# Mutating a minibinder against a *Brevibacillus laterosporus* WYL domain-containing protein

Target sequence: MDWLINSEQNGKNLVPFVVELTRDGTRQAKSILDLVRVVEERCDGTGWIDTRIPRTEIPFYAELVWNLGMEAMAKEPQELISYVREKIKKMAEHYQ

Starting minibinder: MSEKEEKKLKRILAKYYAKEIVKKSKKFAKELGIKLTKEDKKELRRKAKQWGKIGAQAGVPFDEEIAKGFVFNKAAIFIEYIKDKLKAAQ

Here is the predicted structure of the unmutated complex.
């Protein structure tokens, strides 16, 4: 079976994915299959993610961060942060 | 492309990705000798639907290699989740 090998070959174009999580954000992220294995928790219940993701999946992970709302703060990659900022801008315009 | 046409395309893509993720996950399970219970298959369909919607919303391009990679990655994530459940039940 080479499905693990195929996942590693996607790694040629990996980028950092770094997120700070509130206590509620940590709990929610642990219930998301894409994130549960990479969520680290602090003694106070807050958490973080510090992993690598395929560059081609940046928009997908940006949507996951967006769905966590104020419970997540993405620190990397910049392309993901820009995606989230653009969604914020569009939402603000929607309510003008 | 109009906003109406874009929404229709995203619905088509979401359904396509969901179907492909289910198919690939079942293939992986079979190849690994993992029997998916009725509840596992129900959970798979639910997760694949969610993955398909998010993938379509994110604009995962319909490039053959990128689409195959996305489907592969989500199927792998689901199968690892099943393996973890089986290990934890021991």

All structures and outcomes here are computed predictions rather than laboratory measurements.

## Mutant 1: A76K

Ala76, in the binder's third helix, rests against target Trp3. Under A76K, predicted binding is better than at the start. Lysine makes no steady target contact, so the contacts leave the gain unexplained. This mutant becomes the working design.

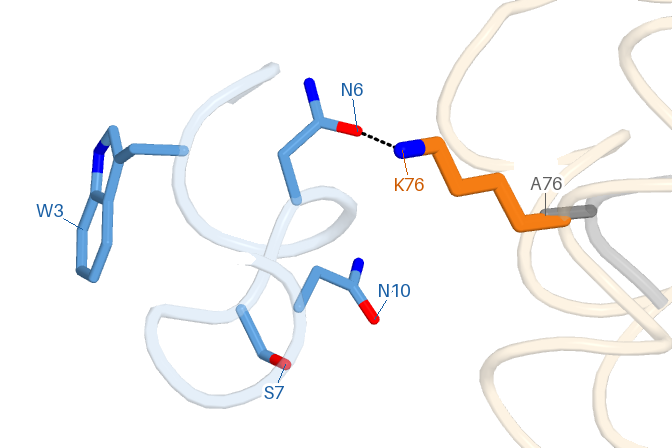
A76K near target Trp3, Asn6, Ser7 and Asn10, with the old side chain gray, the new one orange and target residues blue. Throughout, dashed lines are the polar contacts of just the one model drawn; some don't hold up in repeat predictions, and the text doesn't count them.

## Mutant 2: Q57E/I66V/K76A

Binder Gln57 (helix 2) lies against target Glu63, Ile66 (helix 3) meets target Thr56, and Lys76 has no steady partner. As a result of these mutations, predicted affinity is lost. The new glutamate pairs with target Lys87 but sits near the like-charged Glu63, while valine only grazes Thr56. Ala76 touches target Leu4 but undoes the earlier mutation. Any of these could contribute, and none is kept.

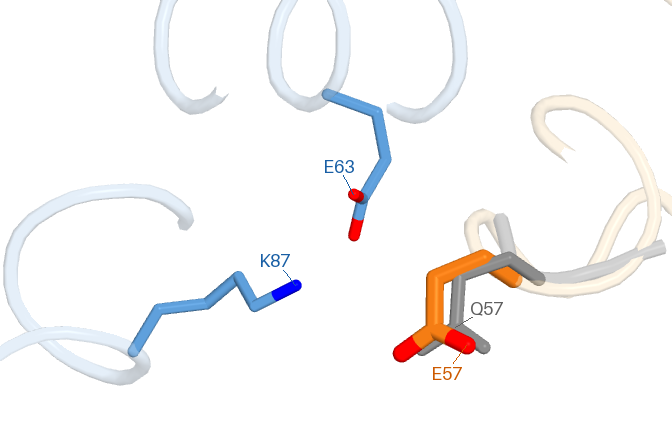
Q57E with target Glu63 and Lys87.

## Mutant 3: Q57R

Binder Gln57, beside target Glu63, now changes alone. Carrying Q57R, the modelled complex appears about as stable as the working design, which is retained. Arginine adds a salt bridge to Glu63, but the cost of shedding water from both charges may offset their attraction.

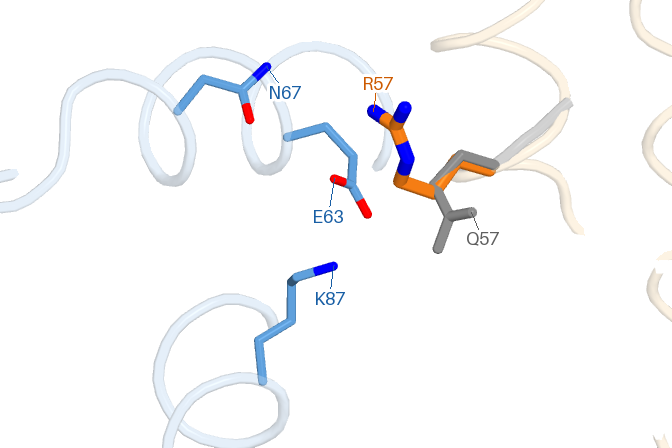
Q57R with target Glu63, Asn67 and Lys87.

## Mutant 4: K76L

Binder Lys76 has no lasting contact with the target. Under K76L, predicted binding is worse, so lysine stays. Leucine finds no partner either, and binder Phe72 loses touch with target Asn6 and Ser7. Lysine's advantage over both alanine and leucine may be indirect.

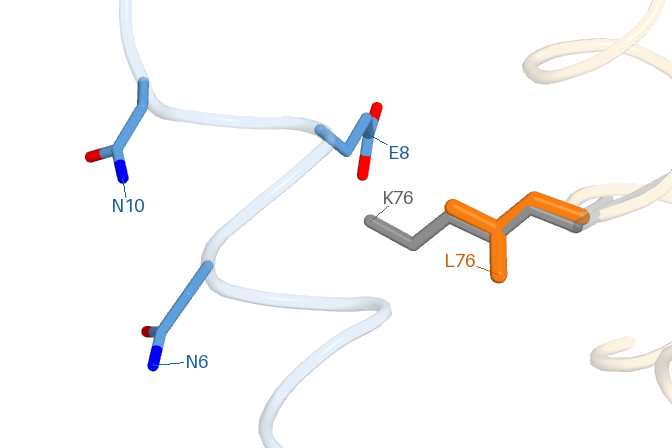
K76L near target Asn6, Glu8 and Asn10.

## Mutant 5: E31K/Q57R/K74R

Binder Glu31 (helix 1) has no steady partner, and Gln57 meets target Glu63. Lys74 (helix 3) forms salt bridges with target Asp34 and Glu57 and leans on Phe60. With these mutations, predicted affinity is gained, and all three enter the working design.

Arg74 keeps lysine's partners, Arg57 pairs with Glu63, and Lys31 makes no steady contact. Added positive charge may suit this acidic surface. Since Q57R alone changes little, the gain probably involves one or both of the others.

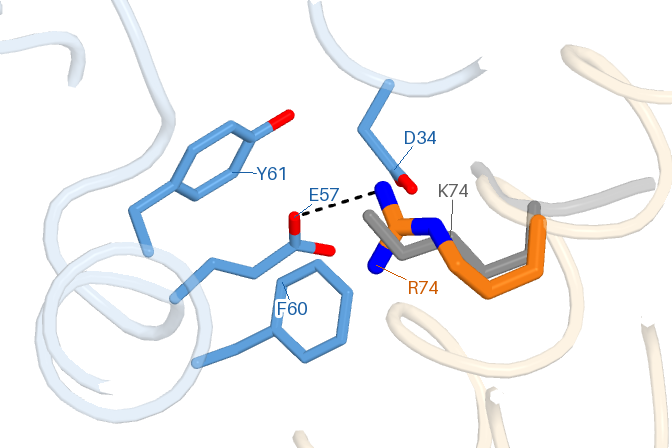
K74R with target Asp34, Glu57, Phe60 and Tyr61.

## Mutant 6: K31R/N73T/Y81L

Binder Lys31 has no steady partner. In helix 3, Asn73 hydrogen-bonds to target Asn10 and Glu57, and Tyr81 covers target Leu33. The mutant complex is predicted to be far less stable than the working design and is set aside. Arg31 remains unpartnered and Leu81 still reaches Leu33, but Thr73 only brushes Glu57. The missing hydrogen bonds are a plausible cause.

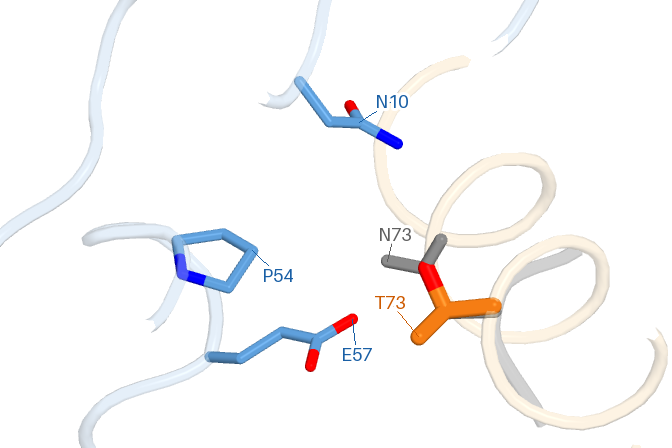
N73T with target Asn10, Pro54 and Glu57.

## Mutant 7: K47V/E80I

Binder Lys47 (helix 2) touches target Leu33, and Glu80 (helix 3) forms a salt bridge with target Arg37. Under K47V/E80I, predicted binding is essentially unaffected, and the working design stands. Valine keeps the Leu33 contact and isoleucine lies along Arg37, suggesting that nonpolar contact can replace this salt bridge.

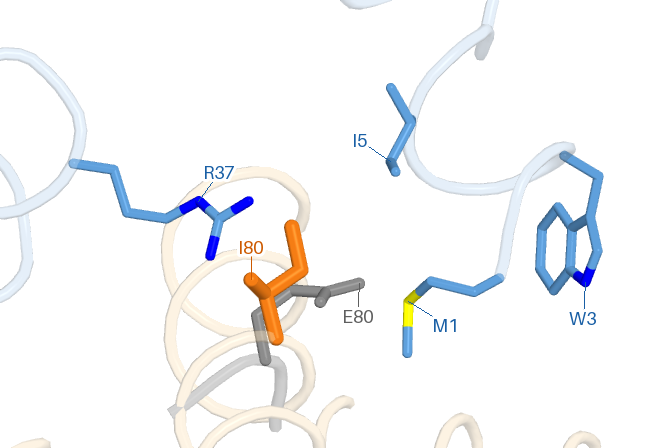
E80I with target Met1, Trp3, Ile5 and Arg37.

## Mutant 8: R57P/A58L/N73S

Binder Arg57 pairs with target Glu63, Ala58 (helix 2) nestles against target Pro59 and Phe60, and Asn73 bonds to target Asn10 and Glu57. Predicted affinity falls with these mutations, so they are dropped. Proline still touches Glu63 and leucine adds contact with target Glu57, but serine loses the hydrogen bonds. Proline may also strain the helix, and the effects cannot be separated.

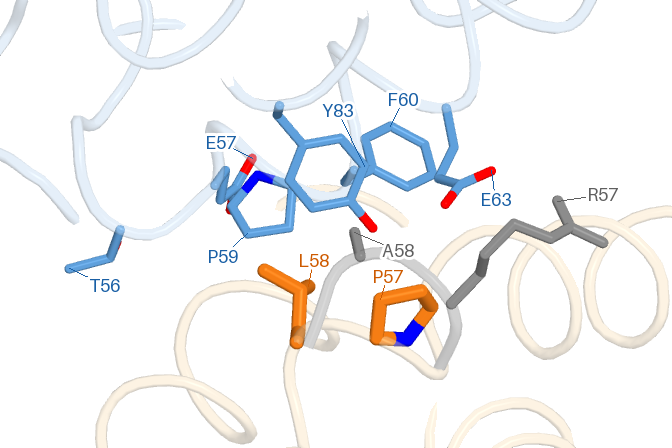
A58L and R57P near target Pro59, Phe60 and Glu63, with the old binder laid onto the new pose.

## Mutant 9: I54Y

Binder Ile54, in helix 2, fits against target Phe60, Glu63 and Leu64. Carrying I54Y, the modelled complex appears less stable, so isoleucine stays. Tyrosine gains a hydrogen bond to target Asn67 but gives up Glu63, and binder Phe72 leaves target Trp3. The large ring probably fits this mostly hydrophobic patch less well.

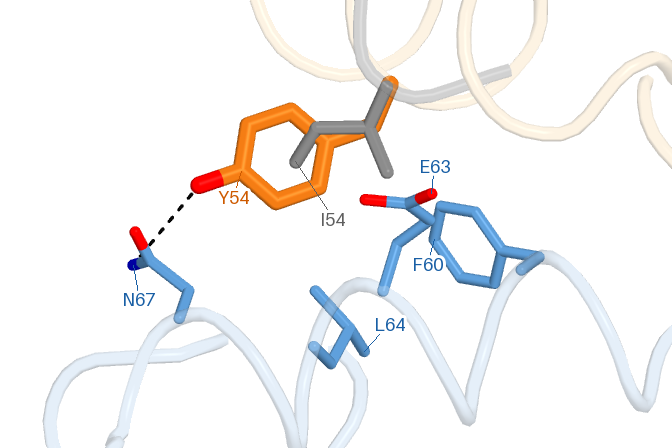
I54Y with target Phe60, Glu63, Leu64 and Asn67.

## Mutant 10: S25A/K83I

Neither binder Ser25 (helix 1) nor Lys83 (helix 3) steadily touches the target. Under S25A/K83I, predicted binding is about the same, and neither is adopted. Binder Ile79 gains contact with target Trp3, but the new side chains remain unpartnered, which may explain the tolerance.

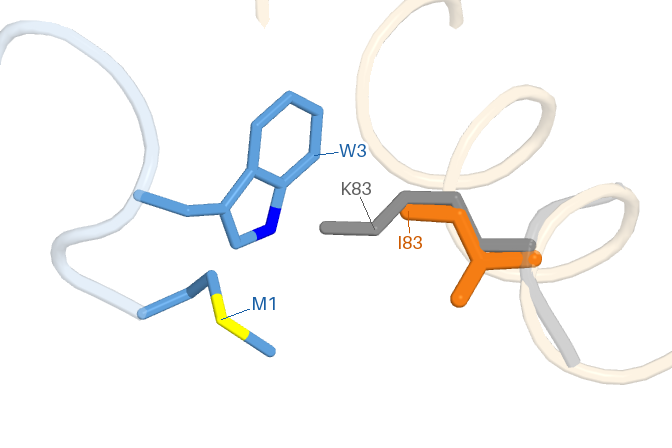
K83I near target Met1 and Trp3.

## Mutant 11: A58L/N73R/E80Q

Binder Ala58 meets target Pro59 and Phe60, Asn73 bonds to target Asn10 and Glu57, and Glu80 pairs with target Arg37. These mutations bring a large loss of predicted affinity and are discarded. Leu58 keeps alanine's partners, while Gln80 touches Arg37 without a salt bridge. Arg73 reaches target Pro54 and pairs with Glu57 but abandons Asn10. Because Glu80 seems replaceable, positions 58 and 73 are the likelier causes.

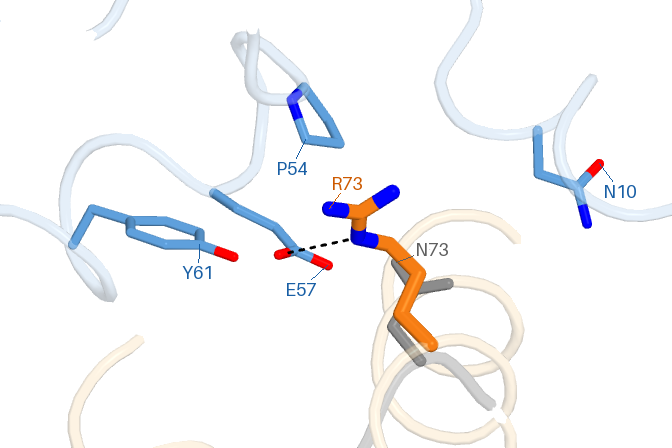
N73R with target Asn10, Pro54, Glu57 and Tyr61.

## Mutant 12: A58E/I66L

Binder Ala58 sits against target Pro59 and Phe60, and Ile66 against target Thr56. Carrying A58E/I66L, the modelled complex appears far less stable, and the working design is unchanged. Leucine preserves the Thr56 contact. Glutamate leaves Pro59 and Phe60, hydrogen-bonds to target Tyr83 and approaches Glu63. Trading nonpolar packing for charge repulsion probably explains much of the loss.

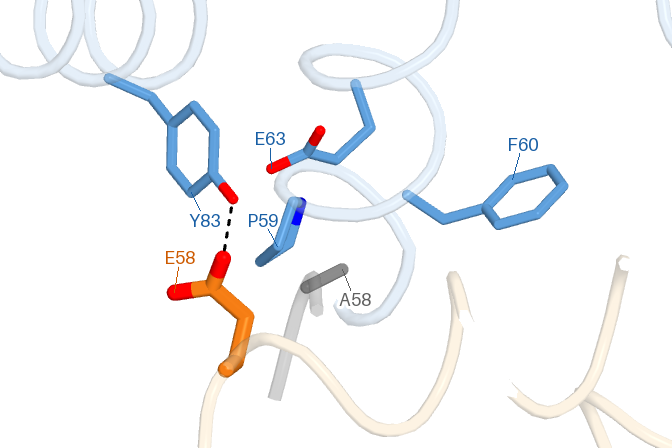
A58E with target Pro59, Phe60, Glu63 and Tyr83.

## Mutant 13: W51A/E80L

Binder Trp51 (helix 2) spans target Leu33, Asp34 and Phe60 and hydrogen-bonds to Asp34, while Glu80 pairs with target Arg37. Under W51A/E80L, predicted binding is roughly unaffected, and the pair is not adopted.

Alanine hardly reaches the target, and leucine rests on Arg37. Neighbors may compensate for the missing ring: binder Arg74 presses against Asp34 and bonds to target Tyr61, and Lys47 bonds to the backbone of target Ser31.

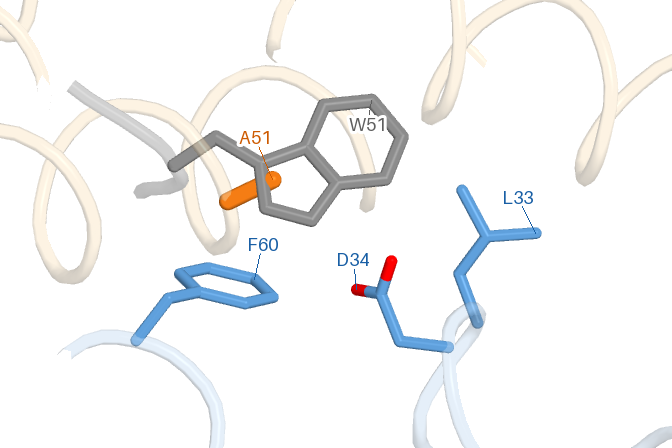
W51A with target Leu33, Asp34 and Phe60.

## Mutant 14: F72A/N73D/I77E

Along binder helix 3, Phe72 touches target Trp3, Asn73 bonds to target Asn10 and Glu57, and Ile77 covers target Leu33 and Asp34. Predicted affinity drops sharply, and the mutant is discarded. Its placement on the target is too uncertain to assign contacts. Removing hydrophobic side chains while introducing acids near target Glu57 and Asp34 plausibly disrupts the interface.

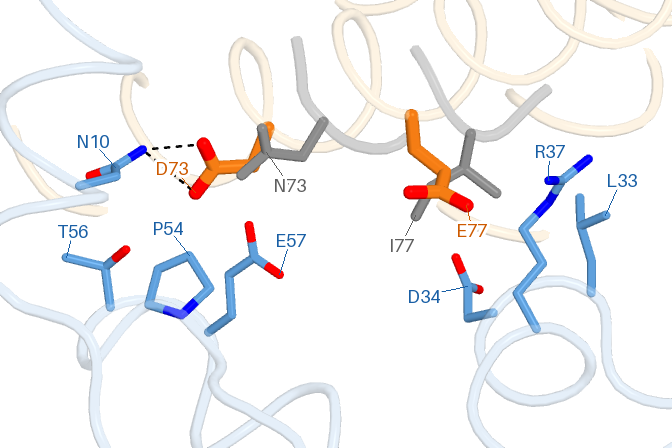
N73D and I77E near target Asn10, Leu33, Asp34 and Glu57.

## Mutant 15: F70Y

Binder Phe70, in helix 3, lies against target Phe60. Carrying F70Y, the modelled complex appears less stable, so phenylalanine stays. Tyrosine still meets Phe60, but binder Ala58 loses that contact and Phe72 loses target Trp3. The added hydroxyl may disturb a close nonpolar fit.

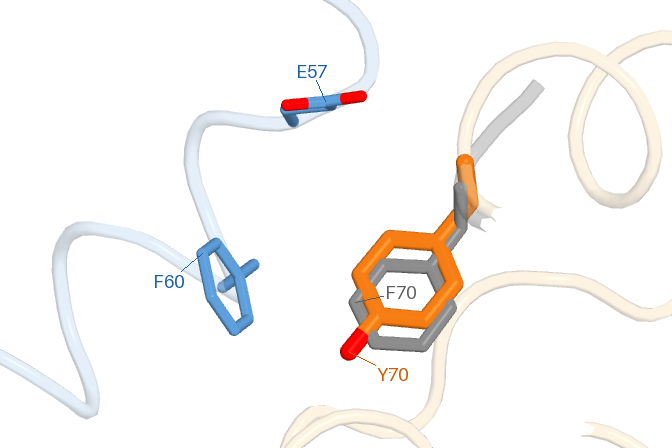
F70Y with target Glu57 and Phe60.

## Mutant 16: K31R/R57Y/N73K

Binder Lys31 is unpartnered, Arg57 pairs with target Glu63, and Asn73 bonds to target Asn10 and Glu57. Under these mutations, predicted binding is far worse, and none is kept. Arg31 and Tyr57 make no steady contact, and binder Ala58 leaves target Phe60. Lys73 trades asparagine's partners for a hydrogen bond to target Tyr61, again suggesting that asparagine's geometry matters.

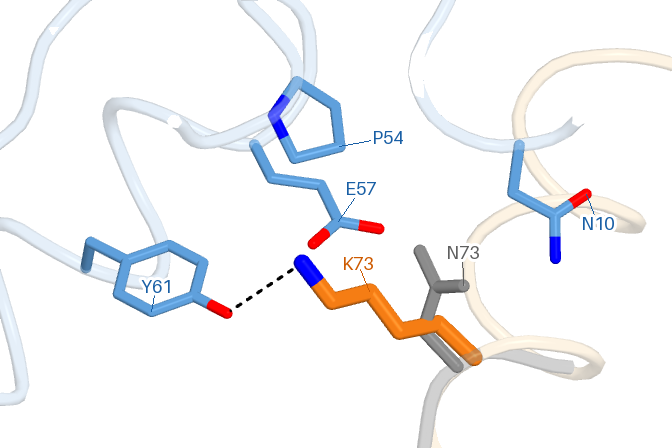
N73K with target Asn10, Pro54, Glu57 and Tyr61.

## Mutant 17: W51A/G55L/A67Y

Binder Trp51 spans target Leu33, Asp34 and Phe60, Gly55 (helix 2) skims Phe60, and Ala67 (helix 3) has no steady partner. Predicted affinity is lost, so the working design stands. Ala51 retains only Phe60, the larger side chains add no firm contact, and binder Ala58 leaves Phe60. As W51A is tolerated in mutant 13, crowding at 55 or 67 may be responsible.

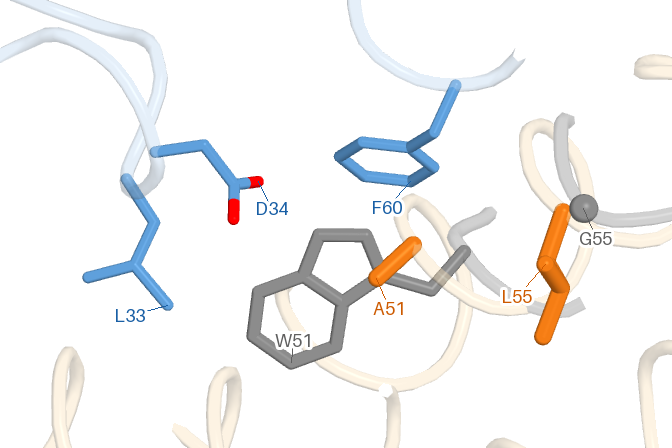
W51A and G55L with target Leu33, Asp34 and Phe60.

## Mutant 18: I79K/E80R

Binder Ile79 (helix 3) makes no steady contact, while Glu80 pairs with target Arg37. Carrying I79K/E80R, the modelled complex appears less stable and is set aside. Lys79 is unpartnered, and Arg80 puts positive charge against Arg37. Repulsion is a likely cause, since nonpolar residues are tolerated at 80.

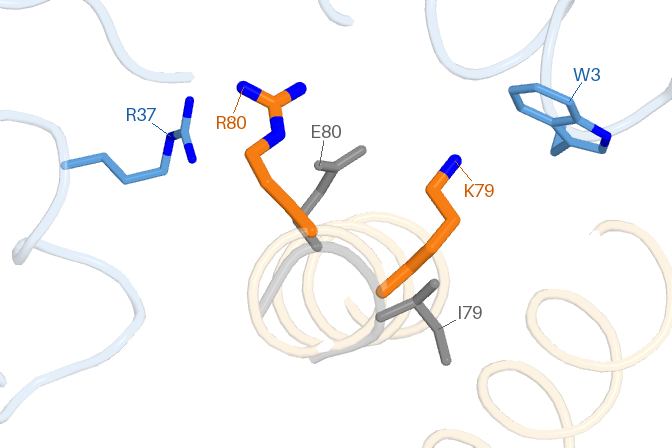
E80R and I79K near target Trp3 and Arg37.

## Mutant 19: R57I/G59L

Binder Arg57 forms a salt bridge with target Glu63, and Gly59, in the loop after helix 2, has no steady partner. Under R57I/G59L, predicted binding is better, and both mutations are carried forward. Isoleucine keeps contact with Glu63 without the salt bridge, while leucine lightly touches target Thr56 and Phe60. Extra nonpolar coverage may help, though neither mutation is tested alone.

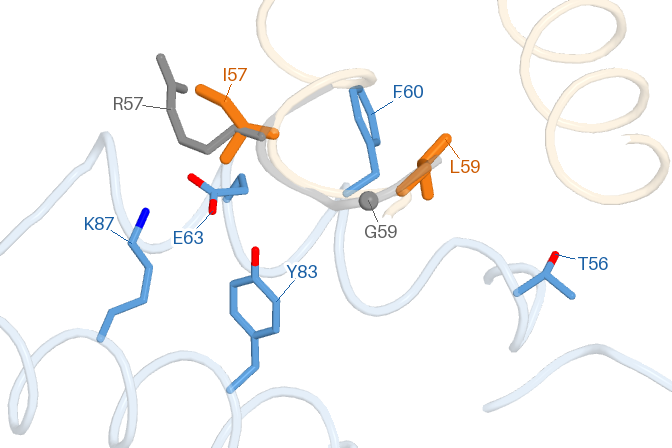
R57I and G59L with target Thr56, Phe60, Glu63, Tyr83 and Lys87.

## What this target wants from a binder

The best design, mutant 19, carries E31K/Q57I/G59L/K74R/A76K relative to the start and is predicted to bind far better, with a confidently modelled interface.

Final sequence: MSEKEEKKLKRILAKYYAKEIVKKSKKFAKKLGIKLTKEDKKELRRKAKQWGKIGAIALVPFDEEIAKGFVFNRAKIFIEYIKDKLKAAQ

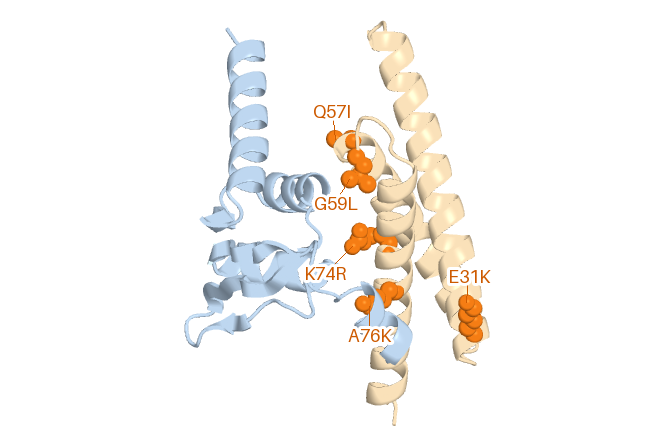
The whole final complex, with the target pale blue, the binder pale orange and side chains that differ from the start as orange spheres.

The predictions favor close nonpolar packing around target Phe60: binder Ile54, Phe70 and a small Ala58, with Ile57 and Leu59 alongside. Binder Trp51, Ile77 and Tyr81 cover target Leu33, although the tryptophan appears replaceable in one combination.

Across from target Asp34 and Glu57, they favor a positive residue at binder position 74 and a hydrogen-bonding asparagine at 73. Every mutant replacing Asn73 fares worse, though always with other mutations present. Lysine is preferred at 76, which touches target Leu4 and Ile5 in the final model. Binder Asp84 pairs with target Arg37, whereas the salt bridges from positions 57 and 80 appear dispensable.

The predictions argue against tyrosine at binder positions 54 and 70 and, less directly, against larger residues at 58, acids facing target Asp34, Glu57 or Glu63, and positive charge facing Arg37.